Scientist: The target is the small ribosomal subunit protein bS16 from Acidobacteriota, a component of the bacterial ribosome, and the sequence here may be just one domain of it. The binder is a nanobody. Both chains are numbered sequentially from their first residue.
Target sequence: MLSIRLARNGAKKRPFYHIVVSENDRIPTGRAIEILGFVNPIATNGETVRIDGEKAKAWIAKGAQPSKTVLELFKKNAIL
Starting nanobody: QVQLVESGGGLVQAGGSLRLSCAASGSTFRILEKGWYRQAPGKERELVAAIARNGLTYYADSVKGRFTISRDNAKNTVYLQMNSLKPEDTAVYYCNFLDARGLSYDSDEGTYWGKGTPVTVSS

Here is the predicted structure of the unmutated complex.
């Protein structure tokens, strides 16, 4: 099953997220295939999200299922 | 295993430039992201710039427009061009590589760090 989800960096006290395509749904060791974006929730000048929209659409067309959070993020950023 | 060695740090006056290099040894085909972090004395380590395997880049707000991450896959090297340096950029800069395991919340597996290269920006 292909999914698109947020993945945290390995550092516990500095939240920074990747938007990743994942091949399985096992938590916490889900296997990332590709990075589609970056999310910095503490950015101070408005650059909280960076997304490769073309690759995101391509993976969705191949059947990747965005999580609820990723779907909302994609809609907010005019990807979907 | 991947081993990372940074170089190019040093002392520079404000407004100046430095180019950091990070040479990797070992197989890097499984690496999904290469990046640069920095840590000033008494502060937490922070992400400065990253480049995903597909070429997507990210920059911290404090360095955007001044720093550029790039790579040379043939030389297994990642670079950080630092322009318009400020005293606030003073830190030890660390090269960081991630494979799929490094995208796990509770694991240092698949996360590879260099020893760091100090950068001092004087006013």
């Amino acid at each position: 099953m292909l999914s698109i989800r947020l993945a945290r960096n390995g550092a516990k006290k500095r939240p920074f997220y990747h938007i990743v395509v994942s091949e399985n749904d096992r938590i916490p060791t889900g296997r990332a295939i590709e990075i589609l974006g970056f999310v910095n929730p503490i950015a101070t000048n408005g650059e909280t999200v960076r997304i490769d929209g073309e690759k995101a659409k391509a993976w969705i067309a191949k059947g990747a299922q965005p999580s609820k959070t990723v779907l909302e993020l994609f809609k907010k950023n005019a990807i979907l | 295993q991947v081993q990372l060695v940074e170089s190019g740090g040093g002392l520079v006056q404000a407004g100046g430039s430095l180019r950091l290099s990070c040479a990797a040894s070992g197989s890097t085909f499984r690496i999904l992201e290469k990046g640069w972090y920095r840590q000033a004395p008494g502060k937490e380590r922070e992400l400065v710039a990253a480049i995903a395997r597909n070429g997507l880049t990210y920059y911290a707000d404090s360095v955007k427009g001044r720093f550029t991450i790039s790579r040379d896959n043939a030389k297994n090297t990642v670079y950080l061009q630092m322009n318009s340096l400020k005293p606030e950029d003073t830190a030890v800069y660390y090269c960081n590589f991630l494979d799929a395991r490094g995208l796990s919340y509770d694991s240092d597996e698949g996360t590879y760090w260099g020893k760091g290269t100090p950068v001092t920006v004087s006013s």
What does the site look like, and how far can we trust what follows?

Colleague: The site is mostly strand and loop. Its greasy part includes the target's F16, V20, A32, I35 and F38, with H18 among them. Around that lie charged residues: R31 and R50, E23 and E47, and K55 on a helix. In the starting model, CDR2 covers F38 and R50, while L103 in CDR3 rests on H18, A32 and I35. As for trust, the structures are computed, and so is the direction of every binding change; no measurement confirms either.

Scientist: Begin with N54D, in CDR2. How does that design compare with the starting one?

Colleague: It is predicted to bind worse, so the starting design remains the incumbent. The binder's N54 hydrogen-bonds through its side chain to the backbone of the target's I35 and lies against the target's K55. With aspartate, the model cannot place the residue confidently. Opposite charges should favor an acid near K55, so the known contacts don't explain the drop.

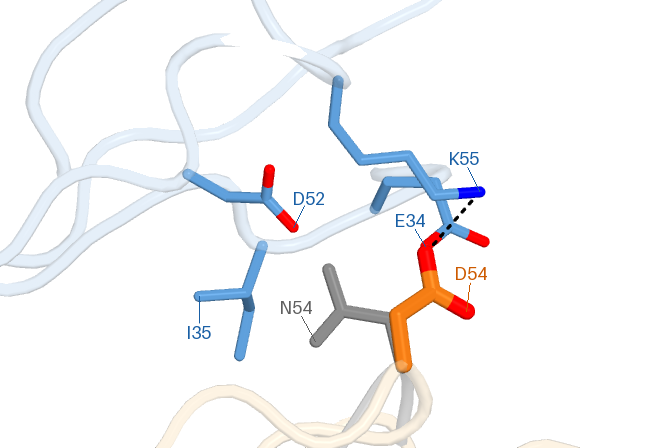
N54D, with the old side chain in gray, the new one in orange and the target's E34, I35, D52 and K55 in blue. Here and below, any dashes link polar atoms that lie close in one sampled model; only those that persist from model to model count as bonds in the text.

Scientist: Now CDR3, with A100R+R101T against the same incumbent?

Colleague: This design ranks lower, and the incumbent stays. Neither position does much beforehand: the binder's A100 only grazes the target's A32, and R101 has no lasting contact. Neither new side chain gets a reliable position. One possible reason is that a long, charged arginine is harder to fit than a small alanine, but the pair cannot tell us which substitution matters.

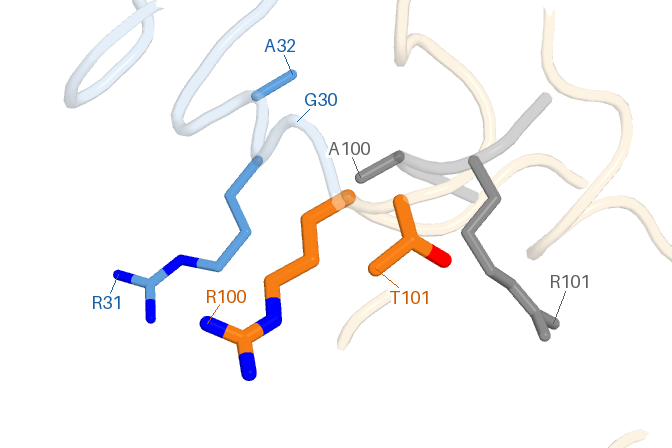
A100R+R101T in CDR3, shown with the target's G30, R31 and A32.

Scientist: And L56N+Y58F, both in CDR2?

Colleague: The modelled interface deteriorates badly, so nothing is carried forward. The binder's L56 sits on the target's F38, R50 and D52. Y58 covers F16 and F38 and hydrogen-bonds to N40. The first substitution puts a polar group where a greasy one met F38, and the second removes the hydroxyl from the tyrosine. Either could plausibly hurt, but both new residues are poorly resolved and their effects are not separated.

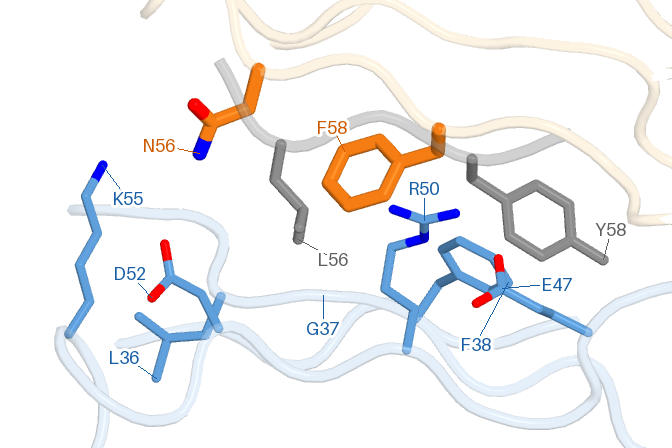
L56N+Y58F in CDR2, with the target's L36, G37, F38, E47, R50, D52 and K55.

Scientist: Take three together: N54Q+L56I in CDR2 and G102D in CDR3.

Colleague: By the model, this design is much less likely to bind than the incumbent, which is unchanged. N54 and L56 bring the contacts already described, to I35 and K55 and to F38, R50 and D52, while G102 merely brushes the target's G10. None of the three replacements is placed confidently. Isoleucine is as greasy as leucine but branches differently, so shape may count at 56. That is only a guess with three changes at once.

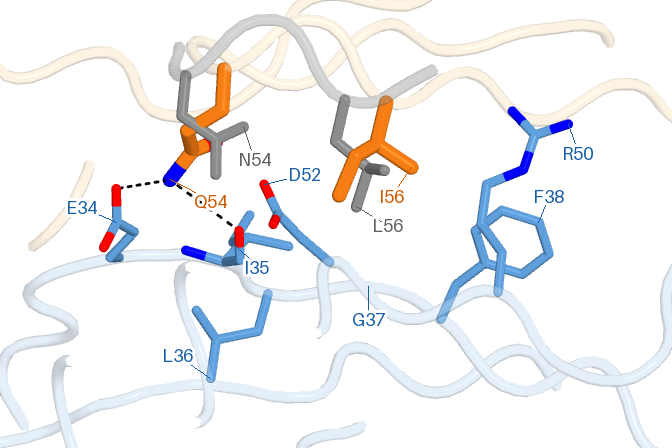
N54Q and L56I from the triple design, with the target's E34, I35, L36, G37, F38, R50 and D52.

Scientist: What about E33R+N54L+L56F, spanning CDR1 and CDR2?

Colleague: It ranks far lower, and the starting design is still the one to beat. The binder's E33 hydrogen-bonds to the target's H18 and also touches F38. Arginine reverses the charge there, and leucine at 54 gives up the polar group that reaches the backbone of I35. Those losses are a reasonable suspicion, but the model has no firm position for any of the three new side chains, so no single one can be blamed.

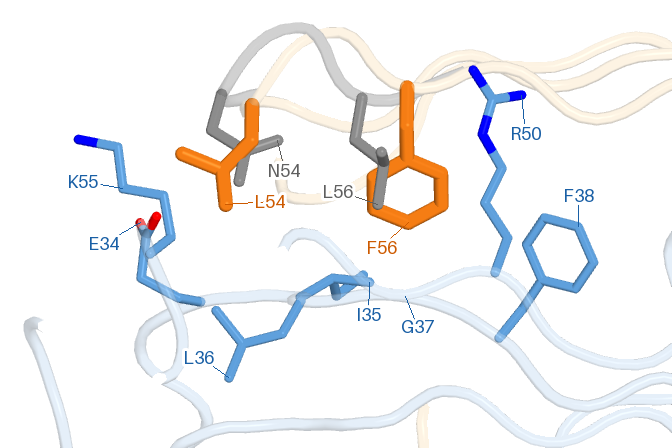
N54L and L56F from the triple design, with the target's E34, I35, L36, G37, F38, R50 and K55.

Scientist: A single substitution next: L98T, at the start of CDR3.

Colleague: Predicted binding gets worse, and the incumbent holds. The binder's L98 has only marginal contact with the target's N9 and H18, and threonine there has no dependable placement. Threonine is smaller and more polar, which may suit this spot less well, though such slight contacts hardly account for the result.

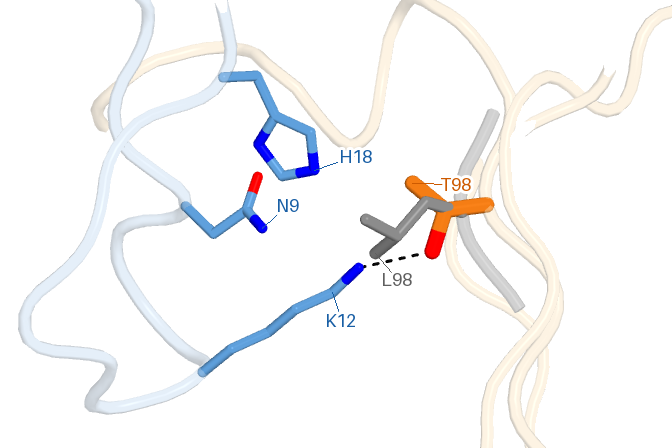
L98T in CDR3, with the target's N9, K12 and H18.

Scientist: Then S104A, also in CDR3?

Colleague: This one is also predicted to bind worse than the incumbent, so serine stays. Here the model does show the new contacts. S104 hardly meets the target's R8, whereas A104 rests on T29. Elsewhere, the binder's L32 picks up I33, and E33 loses its contact with F38. On paper that is no clear loss, so the contacts leave the ranking unexplained.

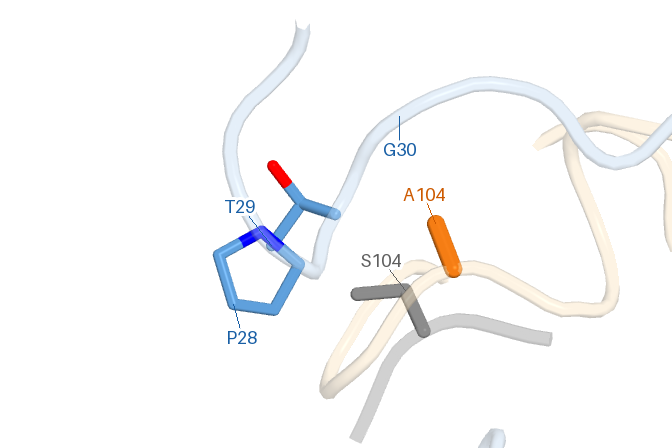
S104A in CDR3, with the target's P28, T29 and G30.

Scientist: Another triple: L56Y in CDR2 with A100D+Y105D in CDR3.

Colleague: The interface is modelled as far weaker, and the incumbent is kept. L56 gives up its place on the target's F38, R50 and D52 to a larger, more polar tyrosine. A100 has only a faint contact with A32, and Y105 has no steady one. All three new residues are uncertain in the model. The bulk at 56 may be a problem, but the two added acids cloud the picture.

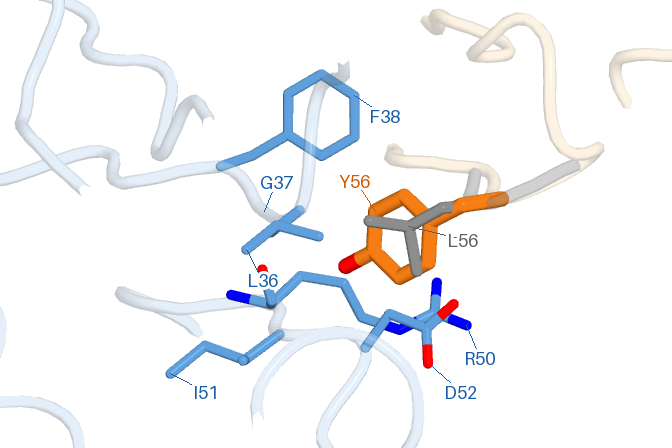
L56Y from the triple design, laid onto the earlier design's pose, with the target's L36, G37, F38, R50, I51 and D52.

Scientist: T57P alone, at the end of CDR2?

Colleague: It ranks far below the incumbent, a large drop for one substitution. The binder's T57 uses its backbone, not its side chain, to hydrogen-bond to the target's R50. Proline is rigid and has less backbone hydrogen-bonding capacity, so that link is probably at risk. The model gives P57 no trustworthy position, which fits the idea without proving it.

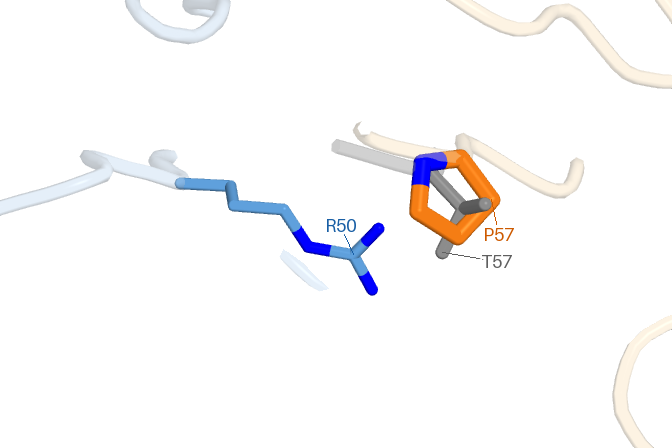
T57P in CDR2, with the target's R50.

Scientist: L56N returns, this time with S104Q in CDR3.

Colleague: Again the design is predicted to bind much worse, and the incumbent does not change. This is the second design with asparagine at 56 to fall far behind. The likely reason is the same: a polar side chain replaces a greasy one beside the target's F38. S104Q comes along too, at a position that hardly touches R8, and neither new residue is confidently placed, so the evidence against N56 is suggestive rather than clean.

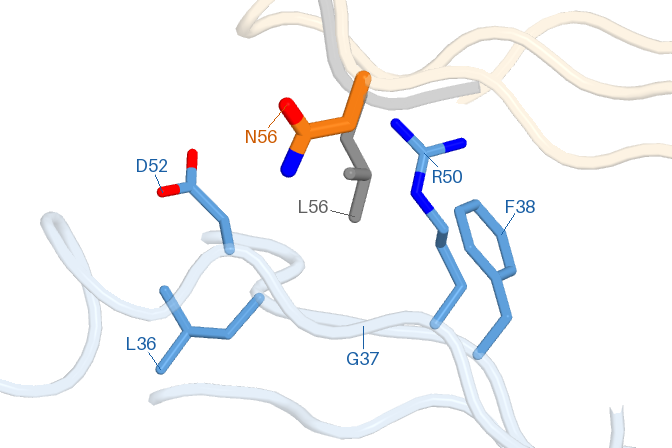
L56N from the double design, laid onto the earlier design's pose, with the target's L36, G37, F38, R50 and D52.

Scientist: Next, N54S+T57F in CDR2 with L103F in CDR3.

Colleague: This design ranks higher and becomes the new incumbent, carrying all three substitutions. S54 keeps its contact with the target's K55 but loses the hydrogen bond to the backbone of I35. F57 keeps the backbone hydrogen bond to R50 and now lays its ring on that residue. F103 still covers H18, A32 and I35 and also reaches A7 and V20. Nearby, A100 forms a backbone-to-backbone hydrogen bond with A32, and R101 touches R31. The extra aromatic surface probably helps, but the credit can't be divided among the three.

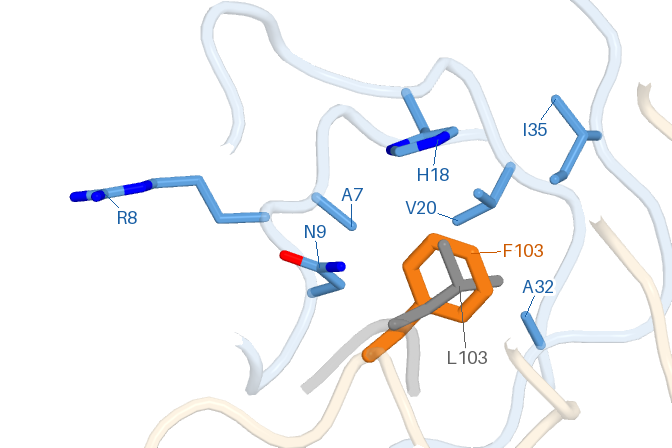
L103F from the triple design, with the target's A7, R8, N9, H18, V20, A32 and I35.

Scientist: From that new incumbent, R53K+F57T+A100L?

Colleague: The model puts it far behind, so S54, F57 and F103 all stay. The binder's R53 hydrogen-bonds through its side chain to the backbone of the target's I33, F57 holds R50, and A100 is bonded to A32 backbone to backbone. None of the replacements has a confident position. F57T takes away the ring that covers R50, which may contribute, but three simultaneous changes hide the cause.

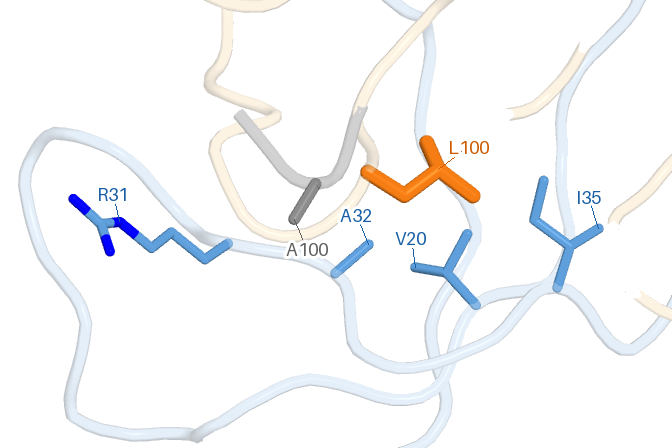
A100L from the triple design, laid onto the earlier design's pose, with the target's V20, R31, A32 and I35.

Scientist: L98D+G102Q, both in CDR3?

Colleague: Far less likely to bind, by the model, and the incumbent is unaffected. L98 only skims the target's N9, while G102 now shares a backbone-to-backbone hydrogen bond with G10. Swapping glycine for a bulky glutamine may disturb that close approach, and an acid replaces a greasy residue at 98. Both new side chains are unresolved, so the two effects stay tangled.

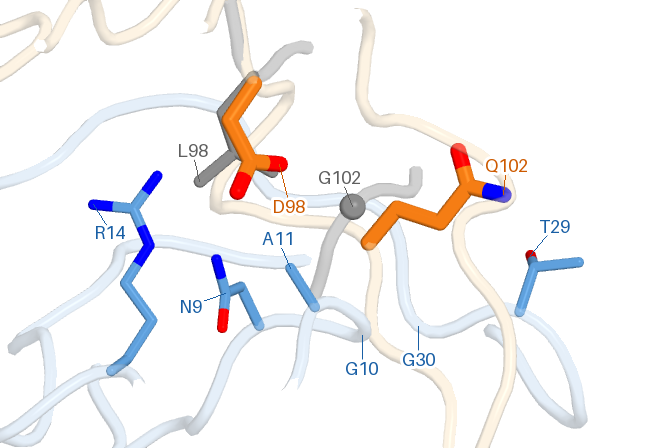
L98D+G102Q, laid onto the earlier design's pose, with the target's N9, G10, A11, R14, T29 and G30.

Scientist: A100R again, but now alone?

Colleague: It is predicted to bind much worse than the incumbent, so A100 is retained. That alanine has its backbone hydrogen bond with the target's A32. The model finds no reliable place for the arginine, so there are no new contacts to judge, and the old ones don't say why the drop is so large.

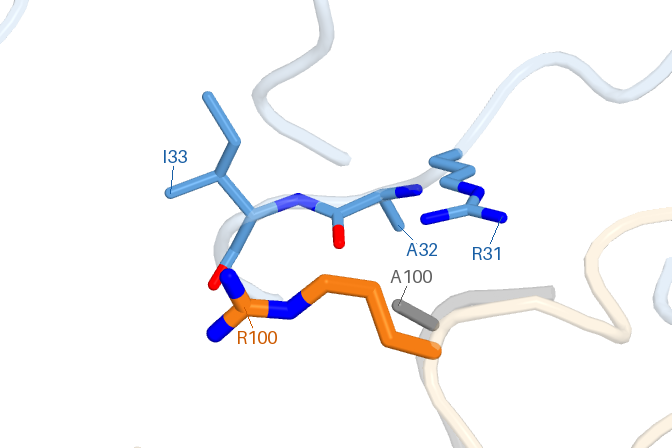
A100R in CDR3, laid onto the earlier design's pose, with the target's R31, A32 and I33.

Scientist: F57W by itself, in CDR2?

Colleague: The modelled interface improves, and W57 joins the incumbent. Because only one residue changes, the gain belongs to this substitution. Tryptophan keeps both of phenylalanine's contacts with the target's R50, the backbone hydrogen bond and the ring against the side chain. A larger aromatic surface beside a positive charge is a plausible reason. The binder's D61 also gains a hydrogen bond to the backbone of T44.

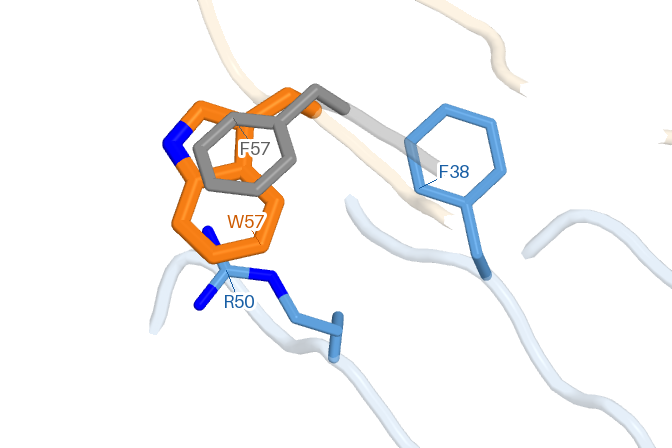
F57W in CDR2, with the target's F38 and R50.

Scientist: Now A50I in CDR2 with A100R in CDR3.

Colleague: This pair ranks higher, and both substitutions enter the incumbent. I50 covers the target's F16 as well as F38, where A50 meets only F38. R100 keeps the backbone hydrogen bond with A32, adds a side-chain one to the same residue's backbone, forms a salt bridge with E23 and lies along R31. L32 gains I33, Y58 gains E47, and E33 loses F38. More greasy surface and a matched charge probably help. Yet A100R fails alone in the earlier background, and since both W57 and I50 are new since then, we can't say which of them, if either, makes the difference.

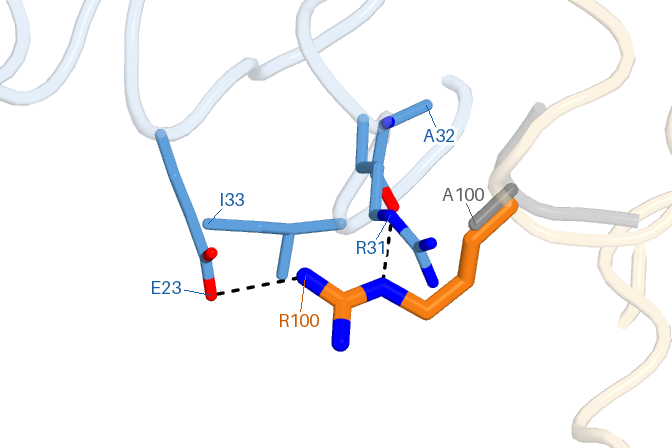
A100R from the double design, with the target's E23, R31, A32 and I33.

Scientist: R30K+Y58V+R100Y, one substitution in each CDR?

Colleague: That design falls far below the incumbent, which keeps all three original residues. This time the losses are visible. V58 retains only the target's F38, whereas Y58 also touches F16, N40, E47 and R50 and hydrogen-bonds to N40 and to the backbone of E47. Y100 loses the salt bridge with E23. R30 barely reaches I33 to begin with, and K30 reaches nothing steadily. D61 and R101 each lose a contact as well. Fewer polar and charged partners is the likely reason, with the shares of Y58V and R100Y unknown.

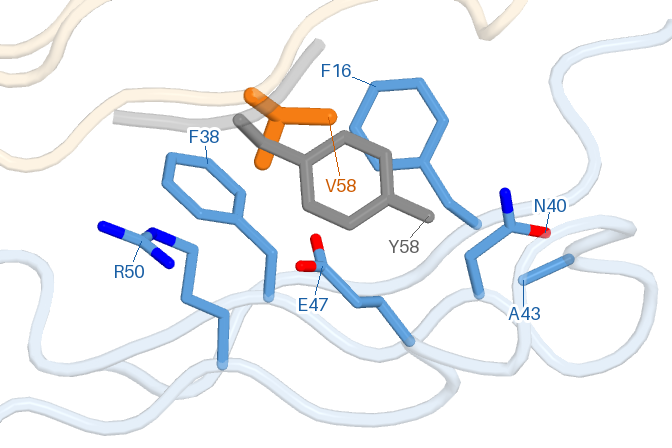
Y58V from the triple design, with the target's F16, F38, N40, A43, E47 and R50.

Scientist: And L56Y+Y105K, in CDR2 and CDR3?

Colleague: Predicted binding is much worse, and the incumbent stands. L56 now sits on the target's G37 and F38, and Y105 rests on R8. Lysine at 105 would bring a positive charge toward another one, which is a plausible penalty. Tyrosine at 56 also appears in an earlier failing design. Neither new residue is placed with confidence, so the blame can't be assigned.

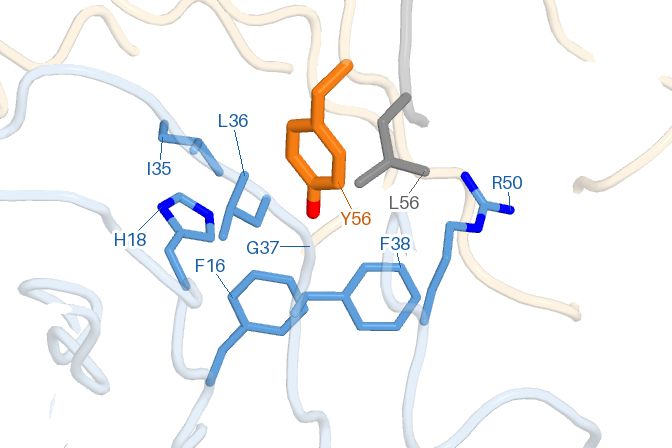
L56Y from the double design, with the target's F16, H18, I35, L36, G37, F38 and R50.

Scientist: So which design comes out on top?

Colleague: The incumbent with A50I+N54S+T57W+A100R+L103F. It is predicted to bind far better than the starting nanobody, and its modelled interface is a confident one.
Best design: QVQLVESGGGLVQAGGSLRLSCAASGSTFRILEKGWYRQAPGKERELVAIIARSGLWYYADSVKGRFTISRDNAKNTVYLQMNSLKPEDTAVYYCNFLDRRGFSYDSDEGTYWGKGTPVTVSS

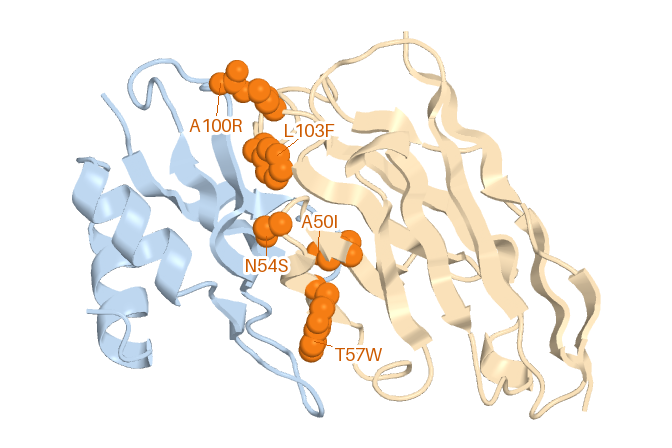
The whole final complex, with the target in pale blue, the binder in pale orange and the side chains that differ from the start as orange spheres.

Scientist: What, then, does this target want from a binder?

Colleague: The predictions favor a greasy center with matched charges around it. At 103, a large aromatic suits the patch formed by the target's H18, V20, A32 and I35, though F103 arrives with two other changes. At 50, isoleucine covers F16 and F38, but it is only tested together with R100. At 56, keep leucine on F38: asparagine, isoleucine, phenylalanine and tyrosine all appear in designs that rank far lower, though never alone.

Position 57 gives the clearest lesson. An aromatic belongs over R50, tryptophan outranks phenylalanine in a direct comparison, and proline alone is strongly disfavored. Y58 is worth keeping for its mix of ring and hydrogen bonds, since both replacements sit in losing designs. At 54, small, polar serine is part of a winning trio, while aspartate alone ranks lower.

For charge, the predictions favor keeping E33 near H18, K64 paired with E47, and D61 by the loop at T44 to G46. Arginine at 100 can pair with E23, but only in the right surroundings: it ranks far lower alone in one background and succeeds with I50 in a later one. Finally, be wary of changing residues that seem idle. L98T and S104A each rank lower alone, even though the originals hardly touch the target, and the contacts don't tell us why.